An exposed phenylalanine sits on a helix of the target, a hydrogenase maturation protease from Actinomycetota, with leucines nearby and a loop rich in glycine, serine and threonine just before it in the chain.

Target sequence: MTHTNKNDSDNSGYTKTDVKVIGFGNKYKSDDGIGIRIIEELEKLDSFKDIDIIDGGTSGTDLIFLVKDCRKIIIIDAIDAGQNVGDVVNIQISDVEEFIKRDYKSLSLHDLNLADILKLIKALKINADISIIGVKPKKMDFGDRLSPEIEEKIPEIISLVKKETGI

The starting design is a helical minibinder of 77 residues: MSEKEIKVLKEIVKDLKRQNKVTKNSMKVLEELLEKEKNGGNVGKDVFDALFRIFIAFFEGAIDSLEERIKELKKLS

All structures and outcomes here come from computation, not from laboratory measurement. Each variant is built on and compared with the reference, meaning the best design so far. Mutations are always in the binder.

## Position 22

Is the V22->I variant a weaker or stronger partner for the target? Apparently neither, by prediction. V22, on the binder's first helix, grazes target T61, D62 and F65. Isoleucine adds one carbon and rests against D62, with no evident benefit. The starting design remains the reference.

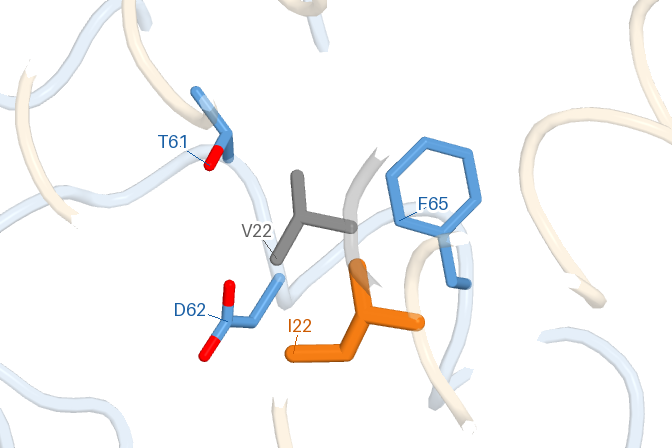
V22->I beside target T61, D62 and F65, with the old side chain gray, the new one orange and target residues blue. Here and below, any dashes link polar atoms that lie close in one sampled model; some don't hold up in repeat predictions, and the text doesn't count them.

## Positions 29, 33 and 46

What is the expected outcome of V29->F + L33->K + D46->L? Probably much diminished binding. V29 and L33 form a nonpolar patch against target F65 and L124, while D46 only brushes target K119. The variant cannot be placed reliably, so crowding by the ring or a misplaced lysine charge are only possible explanations.

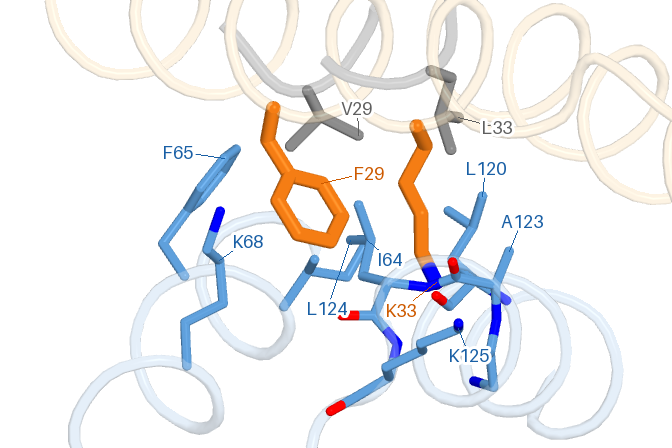
V29->F + L33->K laid onto the reference pose, near target F65, L120 and L124.

## Positions 32 and 57

What does E32->Q + A57->T do to binding? It leaves predicted binding about unchanged. Glutamine turns a salt bridge with target K68 into a hydrogen bond and still meets L124, suggesting the charge is dispensable. On the second helix, T57 fits closer to target D111 and L112 than alanine does, to no clear advantage.

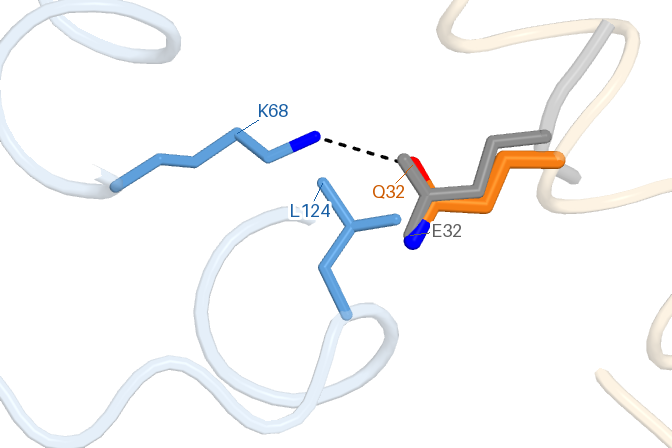
E32->Q with target K68 and L124.

## Positions 50, 53 and 54

Is binding increased, decreased or unchanged by A50->H + R53->H + I54->W? Sharply decreased, in the model. The original trio lies against the target helix bearing D116, K119 and L120, with R53 forming a salt bridge to D116. Three rings may be too bulky here, but no dependable pose emerges to confirm it.

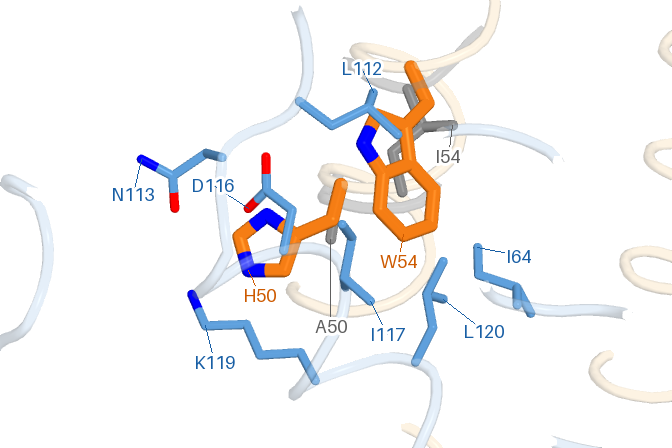
I54->W + A50->H overlaid on the reference pose, near target D116, K119 and L120.

## Positions 25 and 26

Does N25->I + S26->I make a weaker or stronger partner? Weaker, the prediction suggests. Binder N25 leans on target F65, and S26 just reaches it. Isoleucines might seem suited to an aromatic neighbor, yet two branched side chains may not fit. Their contacts remain uncertain.

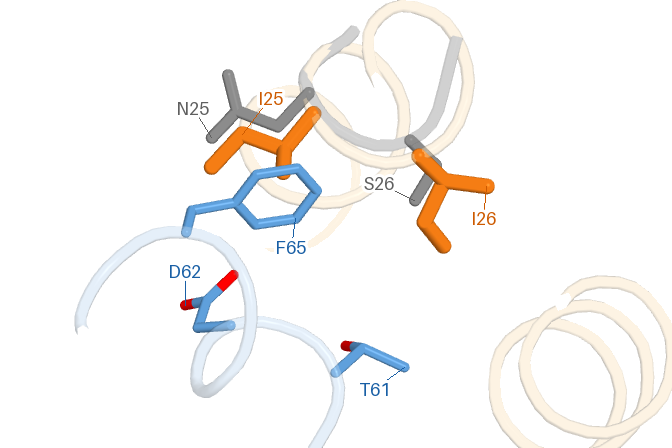
N25->I + S26->I superimposed on the reference pose, beside target T61, D62 and F65.

## Positions 49 and 54

What should be expected from D49->E + I54->A? Probably unchanged binding. Position 49 has no lasting contact either way. Alanine gives up the packing of I54 against target L112, D116 and L120, and the binder shifts. New contacts, including a hydrogen bond from binder N25 to target D62, may compensate.

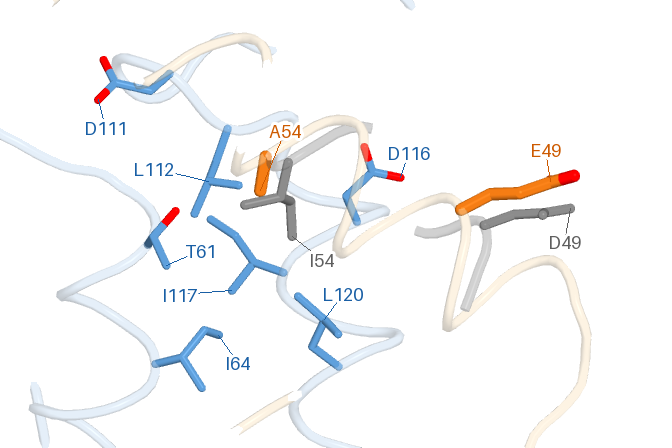
I54->A + D49->E with target T61, L112, D116 and L120.

## Positions 21 and 58

How does K21->R + F58->D affect binding? It enhances predicted binding. Arginine forms a salt bridge with target D62 that lysine lacks. Where F58 simply rests on target T61, aspartate hydrogen-bonds to S59, T61 and the backbone of G60 and T61. A carboxylate suits the exposed backbone amides at a helix's start, though either mutation could supply the gain. Both enter the reference.

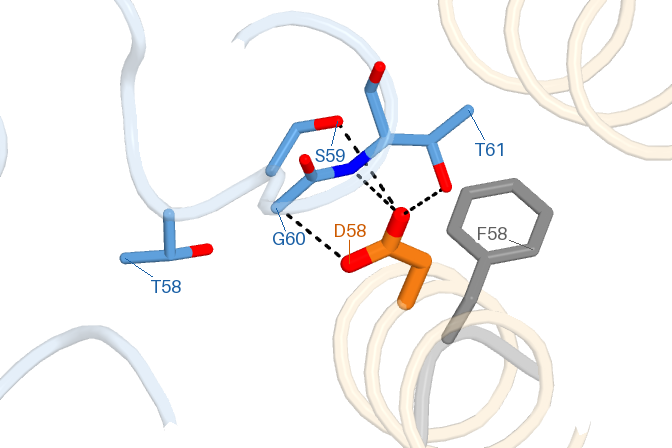
F58->D with target T58, S59, G60 and T61.

## Positions 46 and 51

Does D46->R + L51->Y increase binding, decrease it or leave it unchanged? Computed binding is essentially unchanged. Tyrosine meets target L120 as leucine does. Arginine brings a like charge near target K119, and binder S26 loses its recently acquired hydrogen bond to target T61, without apparent cost. Neither mutation is kept.

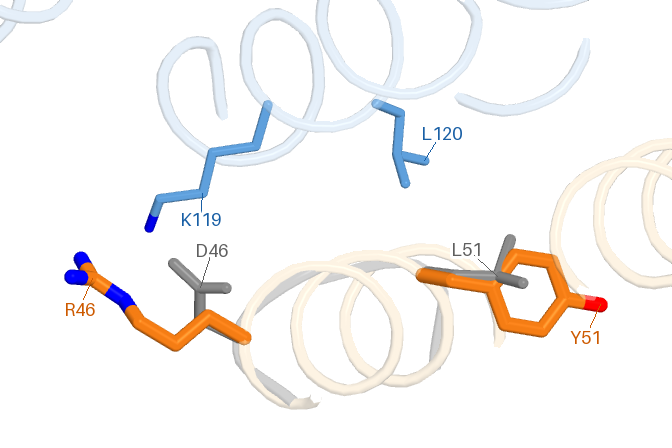
L51->Y + D46->R with target K119 and L120.

## Position 68

Is the E68->S variant a weaker or stronger partner? Much stronger, by prediction. Glutamate makes no stable contact, whereas serine hydrogen-bonds to target N26. Binder E11 also gains a salt bridge to target K27 and a hydrogen bond to Y28. The shorter side chain plausibly lets this end of the binder settle against the loop. This variant becomes the reference.

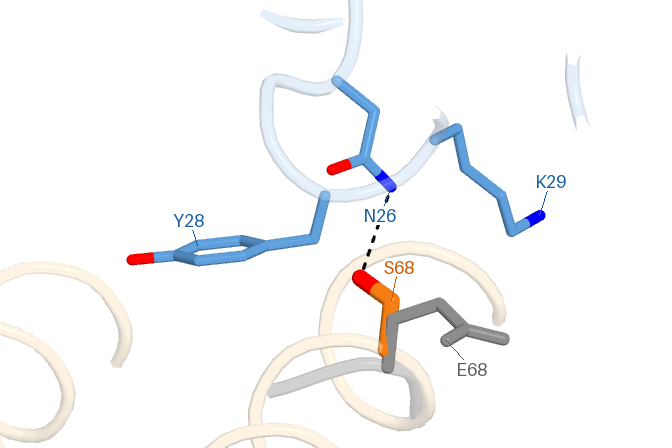
E68->S near target N26, Y28 and K29, with the old binder laid onto the new pose.

## Positions 11, 51 and 54

What is the expected result of E11->D + L51->W + I54->V? Probably improved binding. D11 preserves the contacts with target K27 and Y28. Tryptophan touches target L120 less than leucine does, and valine leaves G60 but retains D116, I117 and L120. The gain may reflect closer seating elsewhere, as binder V8, V22 and A50 now meet target Y28, S59 and L120, respectively. All three mutations carry forward.

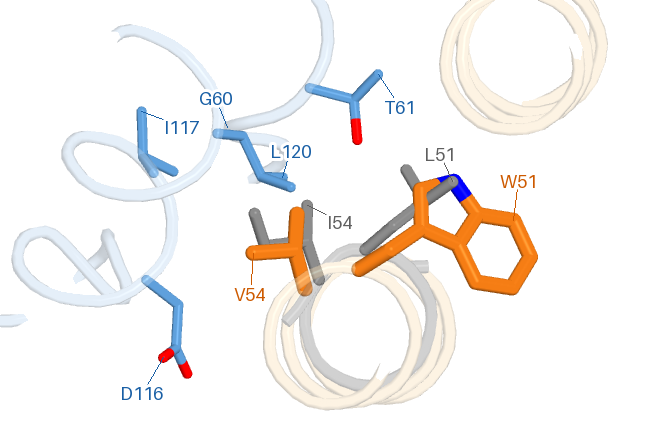
I54->V + L51->W with target G60, D116, I117 and L120.

## Positions 25, 26 and 71

What does N25->L + S26->L + K71->L do to binding? It severely impairs modelled binding. L25 and L71 retain contact with target F65 and F142, but L26 cannot hydrogen-bond to T61 as serine does. Binder K28 and V29 also lose hold of F65. Since that hydrogen bond has been lost harmlessly before, disturbed packing around F65 seems the likelier cause.

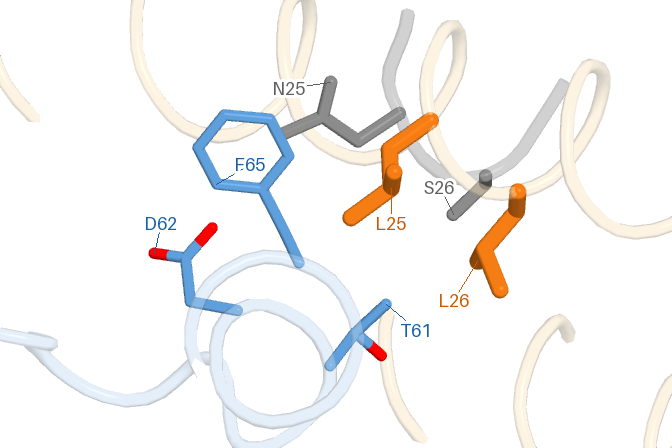
N25->L + S26->L with target T61, D62 and F65.

## Positions 47, 50 and 72

Is binding raised, lowered or unchanged by V47->W + A50->R + E72->F? Lowered, the model suggests. Position 47 trades target A123 for L120. R50 adds a salt bridge to target D116 but sits near the positive K119, while F72 keeps target Y28 and F142 and removes a like charge beside D144. Losses along the first helix, including the salt bridge from E32 to target K68, may outweigh any gains.

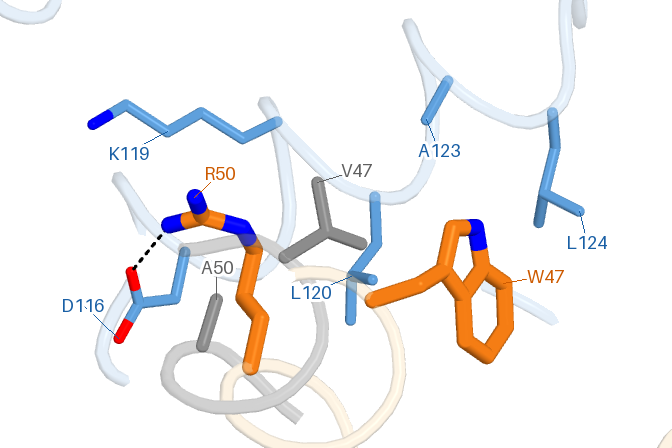
A50->R + V47->W with target D116, K119, L120 and A123.

## Positions 22, 54 and 71

Does V22->N + V54->Y + K71->L give a weaker or stronger partner? Far weaker, as computed. N22 replaces valine's packing on target S59 with hydrogen bonds to S59 and T61, and L71 still meets F142. Tyrosine leaves target D116 and reaches G60, T61, I64 and L112. Its bulk may pry neighbors away, since binder V29 loses target F65 and A50 loses target L120.

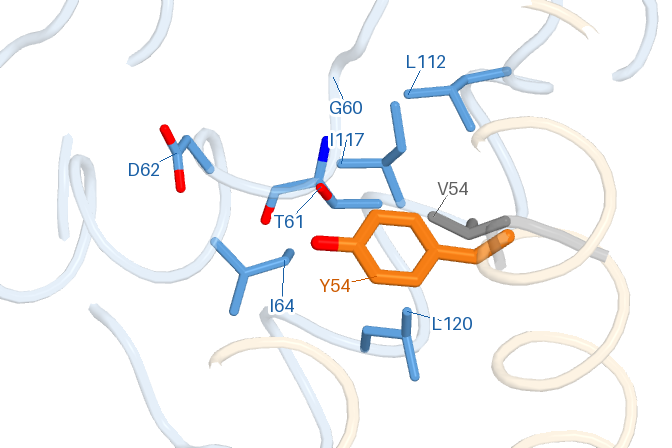
V54->Y among target G60, T61, I64, L112 and L120.

## Positions 11 and 18

What outcome is expected for D11->F + R18->N? Probably diminished binding. In the reference, D11 engages target K27 and Y28, while R18 holds target D55 through a salt bridge and a backbone hydrogen bond. Neither replacement keeps a regular contact, and binder K14 also loses its salt bridge to D55. Either mutation could be responsible.

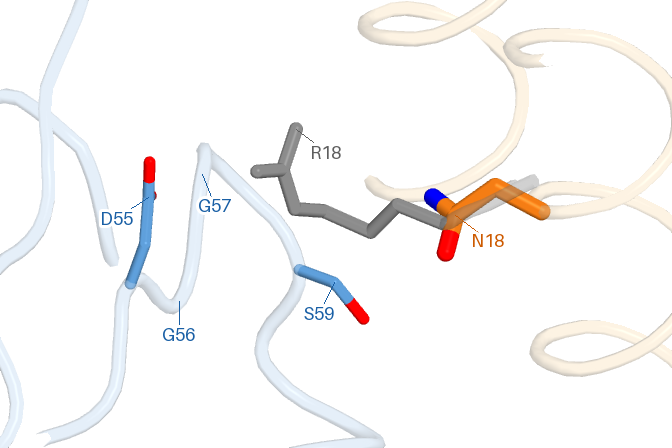
R18->N with target D55, G56, G57 and S59.

## Positions 33, 50 and 53

How does L33->F + A50->S + R53->E affect binding? It impairs predicted binding. F33 loses leucine's contact with target L124. S50 adds a hydrogen bond to target D116, but E53 removes the salt bridge there and puts one acid near another. Both the lost packing and the reversed charge plausibly contribute.

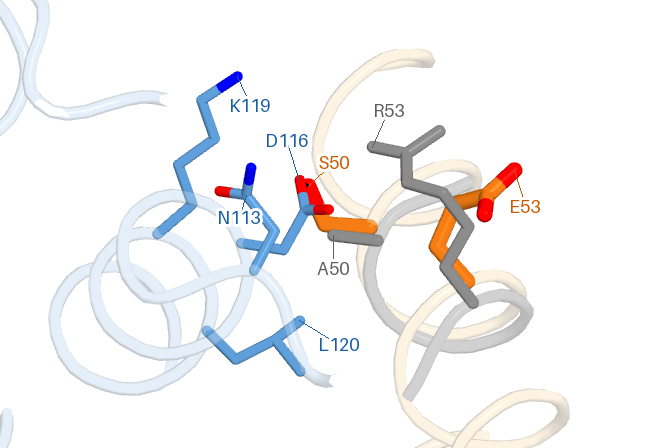
A50->S + R53->E with target N113, D116, K119 and L120.

## Positions 11 and 62

Is binding increased, decreased or unchanged with D11->S + A62->M? About unchanged, in the model. Serine gives up the salt bridge to target K27 and only skims Y28, while methionine, like alanine, scarcely reaches target T58. The contacts of D11 therefore seem dispensable. The reference stands.

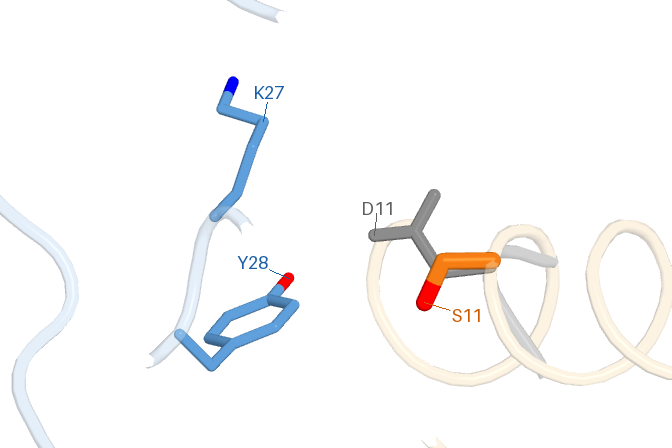
D11->S with target K27 and Y28.

## Position 18

Does R18->N alone make a weaker or stronger partner? Weaker, by prediction. Short, neutral asparagine loses arginine's bonds to target D55 and its packing along G56 and G57. This isolates the value of R18 and suggests that its loss explains at least part of the decline with D11->F + R18->N.

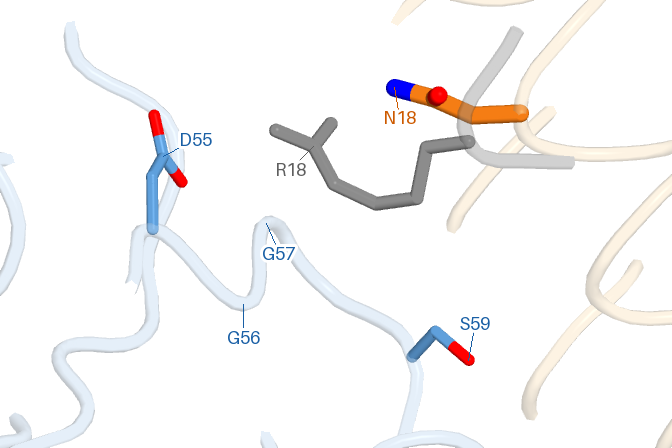
R18->N beside target D55, G56, G57 and S59.

## The resulting design

Which design ranks highest overall? The one carrying K21->R + F58->D + E68->S + E11->D + L51->W + I54->V, which has a confidently modelled interface and is predicted to bind far better than the start.

Final sequence: MSEKEIKVLKDIVKDLKRQNRVTKNSMKVLEELLEKEKNGGNVGKDVFDAWFRVFIADFEGAIDSLESRIKELKKLS

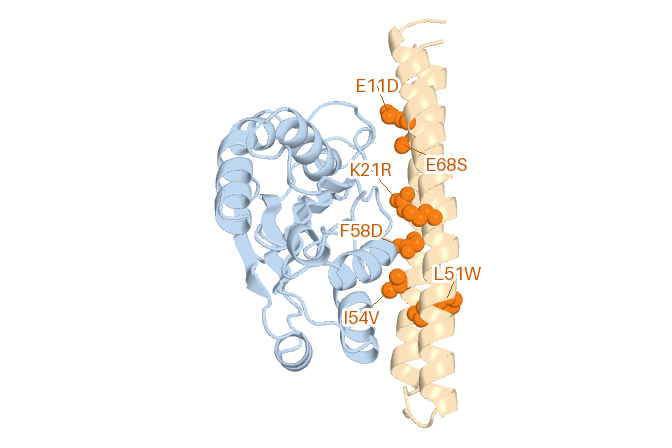
The whole final complex, with the target pale blue, the binder pale orange and side chains that differ from the start as orange spheres.

What does this target want from a binder? Along its polar surface, the predictions favor side chains matched in length and charge. The clearest cases, each tested alone, are a small serine at 68 for target N26 and a long, positive arginine at 18 for target D55. Aspartate at 58, facing the target's G60 and T61 backbone, and arginine at 21, facing D62, are favored as a pair.

On the nonpolar surface, the predictions favor modest side chains: binder V29 and L33 against target F65 and L124, and A50 and V54 against target L120, with R53 alongside pairing with target D116. Binder positions 11, 32 and 51 appear more tolerant.

The predictions disfavor large aromatics at 54, bulky residues at 50, aliphatic pairs at 25 and 26, and an acid at 53, although each warning rests on combined mutations. A bigger side chain can add contacts of its own while costing its neighbors theirs.